The starting design was a 64-residue minibinder with a helix and three strands, set against a glycosyltransferase 2-like domain-containing protein from unclassified Lachnospiraceae.

Target sequence: MNEHKICFIICVNNNLFFEECVRYIHRLEVPDGVEVELLEIKGASSMTGGYNEGMHNSNAKYKVYMHQDAFLVNKYFISDIISIFQSDRNIGMIGLVGIQKLPESGLMWSGERVPGVYELEEGWERYRYDRKRDGLWEVEGIDGVLMATQYDIPWREDLFDGWDFYDLSQSFEMRKRGYRIVVPVHKQFWHQHDDKPVLSMWDYDKYRKRFIKEYFEK

Starting binder: SDVDMDKVAEYIQEEYDEYGADTEFVLIYKNPKSGNIYIFHIIIDEDDDGNIIITITTEVIPKN

Structure prediction before any mutation:
């Protein structure tokens, strides 16, 4: 693993979103001696499959798996991520939004997320921060909008071969290995451009039941 | 303009109604026509006389 390298891994099916996403990545401050790599994964049949492809095609120690419509507005993102990982080698994963206690239902949105994120109206989002808190939130799961790692572990293609639950499965696989997964306090602002996804409730519920069986019933 | 400031005021009022003073939050708006992103960092405080003090710091991230 190259300890001086960070790789952004993005599954892409919309070039306009990807081009805008990449513009924000290119505006980031790059610390001295850090190499930045960007892997575009096209034609993936699943998120886990695409992320495994990206993971295997990079020797970067630090990997950032993110959505094509996530815009990184913290210009110090790279140094912030690396600094957090260097502070504790037991931190396996860093996210921007997480769930401190995952409900027994497996529904991340039915639990208490950190930071508090509220979609208000089209184009408006609200993030509730506790300015008296510093450091990191410990979480059970990280939202897939962005997931940064310092260790390579397999994404569960065997169970999550679609577009749902790749994030919670990876979070639980990290925790099974004894790693901490965390969300930084006050270190990030972003705007998620939502494609107005047509959530297939049967697909989502299928993967939710697989997740519960694998991680809550075994 | 690019941002409806009446909406900003409405969301500040909603935050205050729910949580009161001594609170902090961020509003983010992306204008679909301009592509500009507006980040409002908002702090709601109370002074010694009970007056509510609202501090807004605005960051604009242009599309280009």
């Amino acid at each position: 693993m190259n300890e001086h390298k960070i790789c952004f891994i993005i599954c892409v099916n919309n070039n306009l979103f990807f081009e805008e996403c990449v513009r924000y990545i290119h505006r980031l401050e790059v610390p001295d001696g850090v190499e930045v790599e960007l892997l575009e994964i096209k034609g993936a049949s699943s998120m886990t499959g695409g992320y495994n492809e990206g993971m295997h095609n990079s020797n970067a120690k630090y990997k950032v798996y993110m959505h094509q419509d996530a815009f990184l507005v913290n210009k110090y993102f790279i140094s912030d991520i690396i600094s957090i990982f260097q502070s504790d080698r037991n931190i396996g994963m860093i996210g921007l939004v997480g769930i401190q206690k995952l409900p027994e239902s497996g529904l991340m949105w039915s639990g208490e997320r950190v930071p508090g994120v509220y979609e208000l109206e089209e184009g408006w989002e609200r993030y509730r921060y506790d300015r008296k808190r510093d450091g990191l939130w410990e979480v059970e799961g990280i939202d897939g909008v962005l997931m940064a790692t310092q260790y390579d572990i397999p994404w569960r293609e065997d169970l999550f071969d679609g577009w749902d639950f790749y994030d919670l499965s990876q979070s639980f696989e990290m925790r099974k290995r004894g790693y901490r997964i965390v969300v930084p306090v006050h270190k990030q602002f972003w705007h998620q451009h939502d494609d107005k996804p047509v959530l297939s409730m049967w697909d989502y519920d299928k993967y939710r039941k697989r997740f519960i069986k694998e991680y809550f019933e075994k | 303009s690019d941002v409806d400031m009446d909406k900003v005021a409405e969301y500040i009022q909603e935050e205050y109604d729910e949580y009161g003073a001594d609170t902090e939050f961020v509003l983010i708006y992306k204008n679909p026509k301009s592509g500009n992103i507006y980040i409002f960092h908002i702090i709601i405080d109370e002074d010694d006389d009970g007056n509510i003090i609202i501090t807004i710091t605005t960051e604009v991230i242009p599309k280009n």

The binder's first strand paired backbone to backbone with the target's G123 to Y129 stretch, while its helix covered target W124. Acidic binder side chains met target R126, R128, R131 and K132, and the binder's tail reached target R27. All structures and binding changes here were computed by modelling the interface, not measured. Each round of binder substitutions started from the baseline, the best design so far.

Round 1 combined K7->G, I39->L and D45->E. K7 had lain against target W124 and formed a salt bridge with E121, I39 had touched target V73, and D45 had paired with target R131. The variant underperformed in silico and could not be placed reliably. Glycine removes a charge and tends to weaken helices, but no single substitution could be blamed.

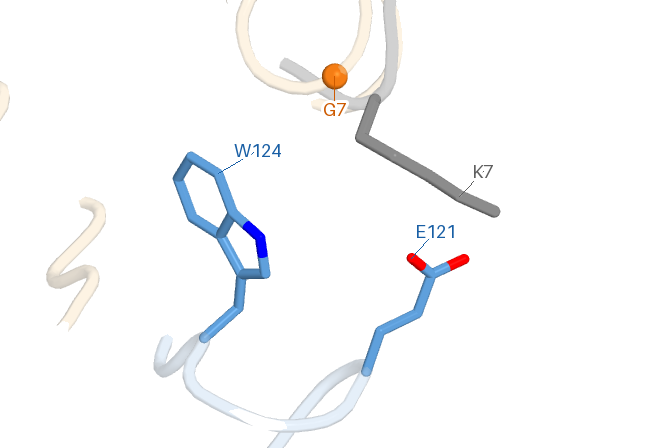
K7->G beside target E121 and W124, with the old side chain gray, the new one orange and target residues blue. Here and below, any dashes link polar atoms that lie close in one sampled model; only those that persist from model to model count as bonds in the text.

Round 2 tested F25->D, where the ring had rested on target R126. It matched the baseline in silico. The aspartate only grazed target R126, Y127 and R128, suggesting that the ring's contact was dispensable.

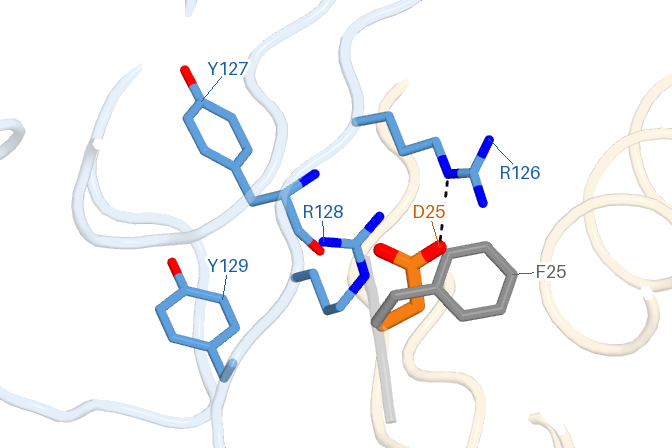
F25->D beside target R126, Y127, R128 and Y129.

Round 3 brought K7->F, T23->E and K30->T. K7 had engaged target E121 and W124, T23 had brushed target R128, and K30 had a salt bridge to target E20, a backbone bond to G123 and contact with H191. In silico, the set underperformed, with no dependable binding pose. Losing the lysines' charge pairing may have contributed.

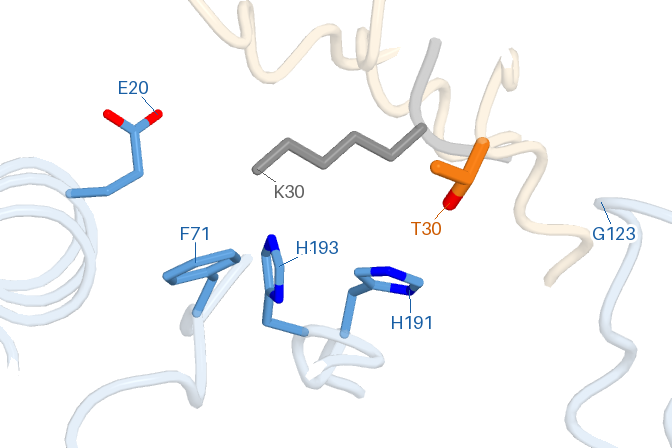
K30->T beside target E20, F71, G123 and H191.

In round 4, T23->S shortened a residue that skimmed target R128, and V60->L enlarged one without steady target contact. Computed performance held level. S23 lightly touched target R128 and R131, and L60 stayed clear, so both positions seemed peripheral.

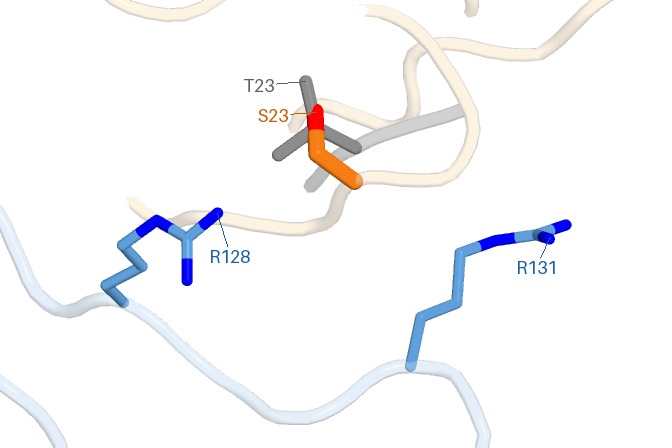
T23->S beside target R128 and R131.

Round 5 joined D4->N, E15->F and N64->R. D4 and N64 had only grazed target W124 and R27, respectively, whereas E15 had salt bridges to target R126 and R128. This design underperformed in silico, and its placement was uncertain. Together the substitutions made the binder more positive, which may have suited this arginine-rich surface poorly.

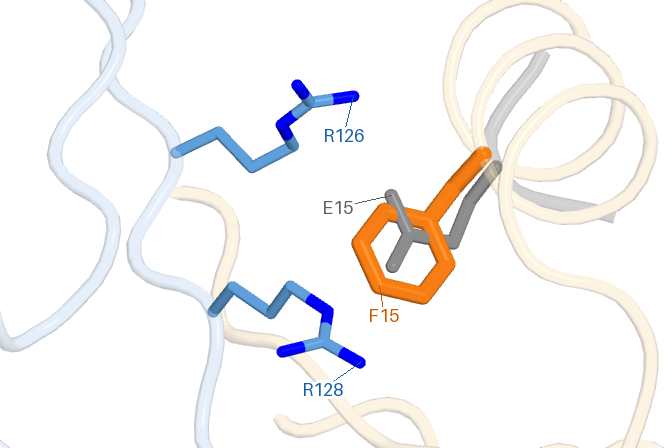
E15->F beside target R126 and R128.

Round 6 made I28->K alone. The isoleucine had packed against target Y127, with its backbone bonded to E125. Lysine underperformed it in silico, leaving no trustworthy pose. A long, charged side chain was probably hard to accommodate among the target's nearby aromatic rings.

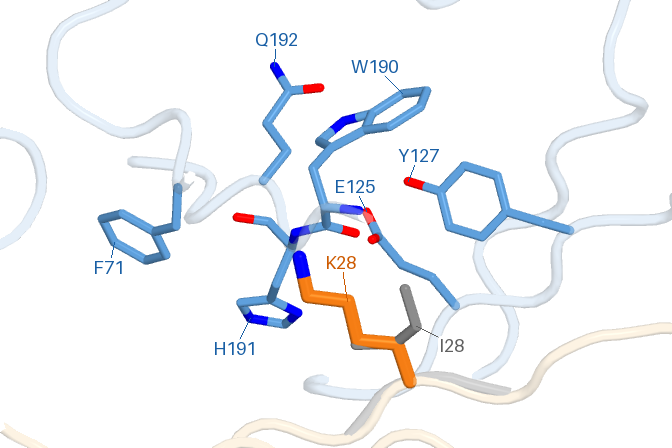
I28->K overlaid on the baseline pose, near target F71, E125, Y127 and W190.

Round 7 tried E15->H at the glutamate that bridged target R126 and R128. The result was a tie in silico. Histidine lay against target R128 without either salt bridge, so those charge pairs appeared nonessential.

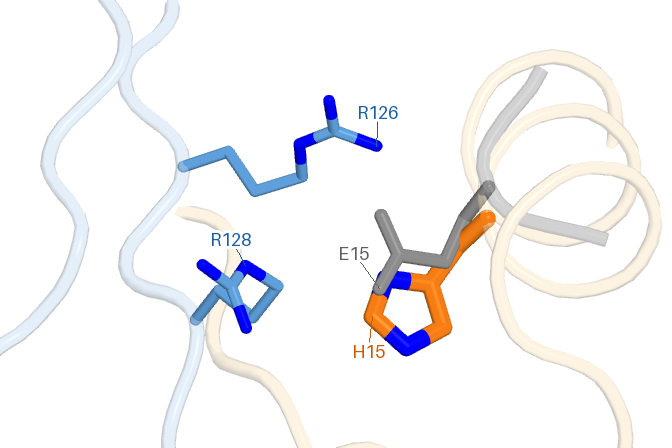
E15->H beside target R126 and R128.

Round 8 introduced D4->K, Y29->N and D45->W. D4 had brushed target W124, Y29 had covered target G123 and W124, and D45 had paired with target R131. The trio underperformed in silico and yielded no convincing pose. Lost aromatic packing and a lost salt bridge were both plausible causes.

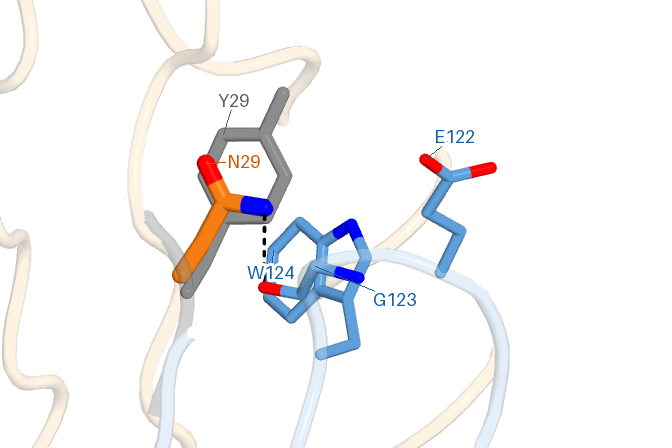
Y29->N beside target E122, G123 and W124.

Round 9 examined E24->D, at a residue that lay against target R131 and shared a backbone hydrogen bond with Y129. In silico, little changed. The aspartate kept touching target R131 and bonded to its backbone, perhaps offsetting the loss of the Y129 bond.

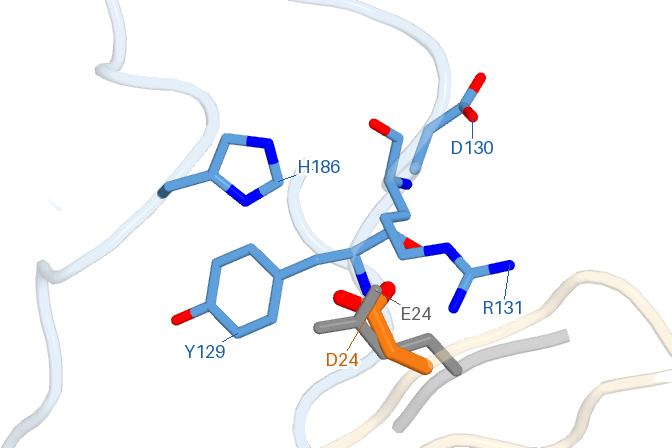
E24->D beside target Y129, D130, R131 and H186.

Round 10 grouped D22->H, F25->Y and I28->F. D22 had salt bridges to target R131 and K132, F25 had leaned on target R126, and I28 had contacted target E125 and Y127. The baseline outperformed this variant in silico, and no reliable pose emerged. Crowding at binder position 28 or the missing acid could have been responsible.

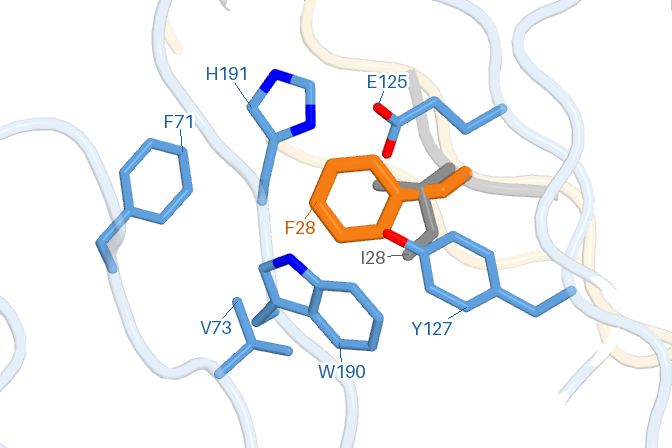
I28->F beside target F71, V73, E125, Y127 and W190.

Round 11 comprised V8->I, I28->E and N64->Q. V8 had touched target W124, I28 had sat against target E125 and Y127, and N64 had skimmed target R27. The combination underperformed in silico, with its position on the target unresolved. As with lysine, a long charged residue at binder position 28 was a suspect, though not isolated here.

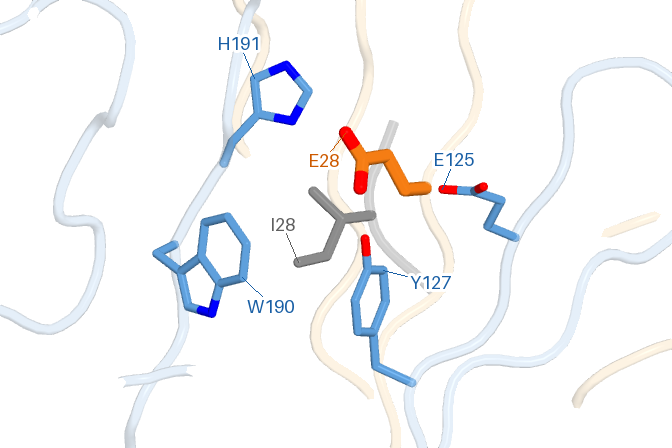
I28->E beside target E125, Y127, W190 and H191.

Round 12 applied K7->I, V26->I and Y29->F. K7 had met target E121 and W124, and Y29 had covered target G123 and W124. V26 had a backbone bond to target Y127 and nestled against Y129 and F189. In silico the design underperformed, and its pose was doubtful. Like the earlier K7 variants, it gave up the salt bridge to target E121, a possible common cause.

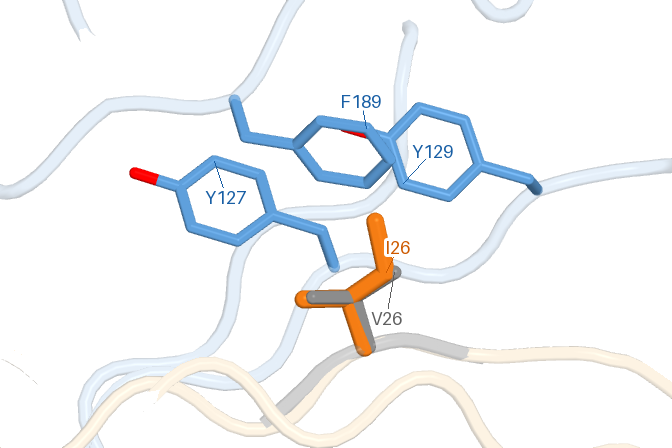
V26->I overlaid on the baseline pose, near target Y127, Y129 and F189.

Round 13 paired V26->W with I28->N. The valine had touched target Y129 and F189, the isoleucine Y127, and both had joined in the strand pairing. The pair outperformed the baseline in silico and was carried forward. Both kept their backbone bonds. W26 lay against target Y129, while N28 touched target Y127 and W190 and hydrogen-bonded to the F189 backbone. Binder K30 gained a bond to target Q192, although binder E24 lost its bond to target Y129. A broad ring and a compact, neutral amide may have fitted this patch better, but their contributions were not separated.

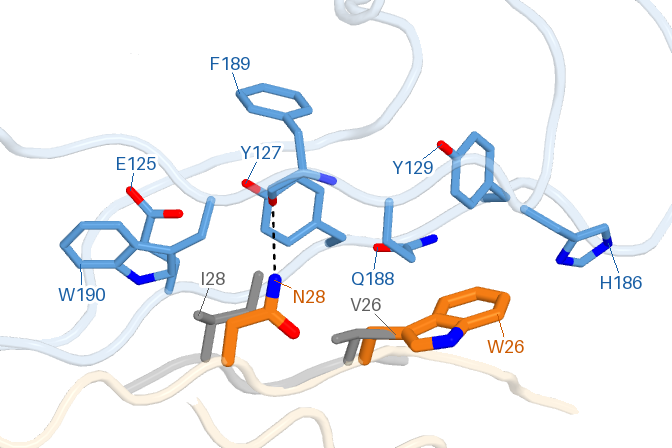
V26->W and I28->N beside target E125, Y127, Y129, F189 and W190.

Round 14 made K63->A in the tail, where lysine had lain against target R23 and bonded through its backbone to R27. Alanine outperformed it in silico, giving a new baseline. The backbone bond survived and the R23 contact disappeared, so removing a positive charge near target arginines probably relieved repulsion. Farther away, binder W26 picked up target F189, and binder K30 lost its bond to target Q192.

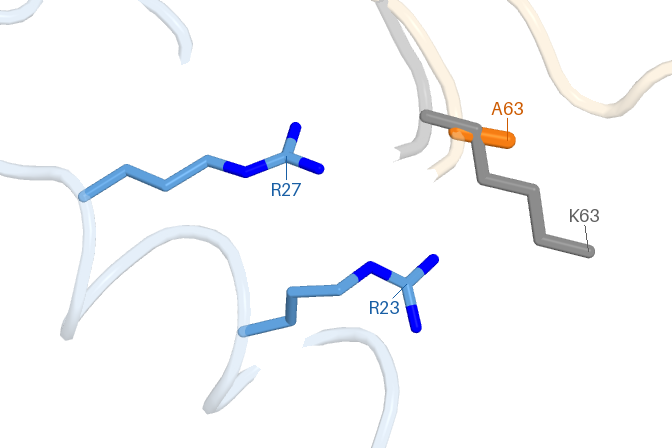
K63->A beside target R23 and R27.

Round 15 combined E24->A, Y29->W and E46->K. E24 had touched target R131, Y29 had covered target G123 and W124, and E46 had no steady target contact. This design outperformed the baseline in silico by a wide margin and replaced it. A24 regained the backbone bond to target Y129 and packed against Y129 and R131. W29 kept the tyrosine's contacts and added a hydrogen bond to the target E122 backbone, while K46 stayed off the interface. Elsewhere, binder W26 bonded to the target H186 backbone and binder Y19 to target Y118, though binder Y11 lost its bond to target E121. Closer strand pairing plausibly helped, but the credit belonged to the set.

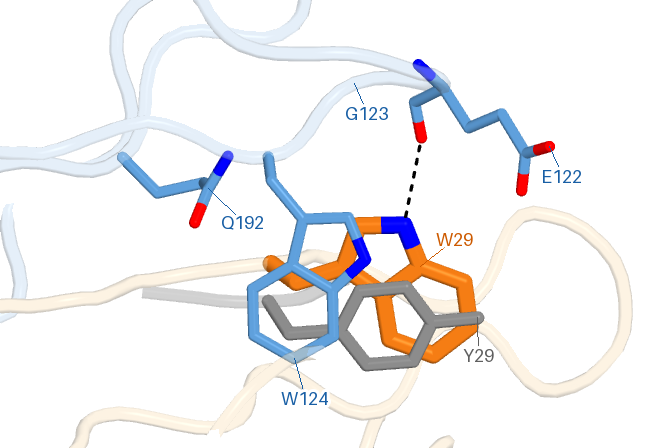
Y29->W beside target E122, G123, W124 and Q192.

Round 16 tested V60->L alone, at a site without steady target contact. It drew even with the baseline in silico. Leucine likewise made no lasting contact, which probably explained the indifference.

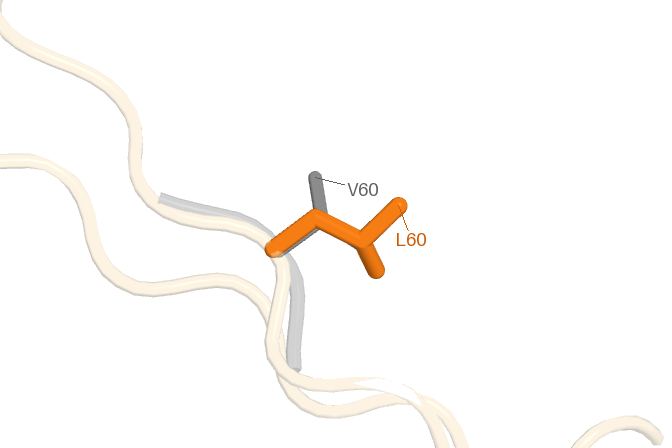
V60->L, with no target residue close enough to draw.

Round 17 coupled Y38->W with V60->L, both at residues lacking persistent target contact. The variant neither outperformed nor underperformed in silico. Neither new side chain engaged the target, so the extra bulk apparently added nothing.

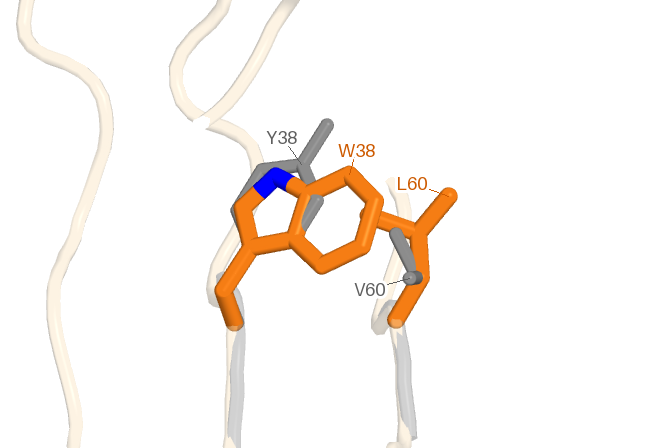
Y38->W and V60->L, with no target residue close enough to draw.

The best design came from round 15 and carried E24->A, V26->W, I28->N, Y29->W, E46->K and K63->A. It far outperformed the start in silico, with a confidently predicted interface.

Final binder: SDVDMDKVAEYIQEEYDEYGADTAFWLNWKNPKSGNIYIFHIIIDKDDDGNIIITITTEVIPAN

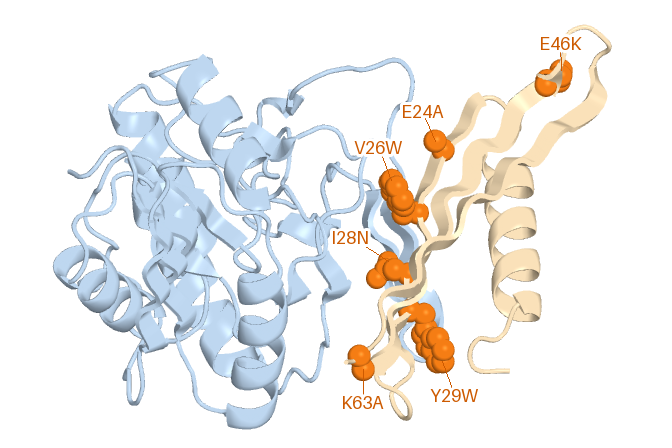
The final complex, with the target pale blue, the binder pale orange and side chains that differ from the start as orange spheres.

The predictions favored a binder whose first strand paired with target E125, Y127 and Y129. Along it, the preferred combination was a small residue at 24, tryptophan at 26 against target Y127, Y129 and F189, asparagine at 28 bonding to target E125 and Q192, and tryptophan at 29 over target G123 and W124. These residues arrived in groups, so their individual worth remained uncertain.

The best model also surrounded target W124 with binder V3, V8, Y11, L27 and F40. It kept binder K7 opposite target E121, binder K30 opposite target E20 and D194, and binder D22 and D45 by target R131. Variants replacing any of those charged residues underperformed in silico, though always alongside other substitutions. Binder positions 15, 23, 25, 38 and 60 tolerated some change without benefit. The predictions argued most directly against lysine at binder position 28, and for a small neutral residue in place of lysine at 63, beside the target's arginines.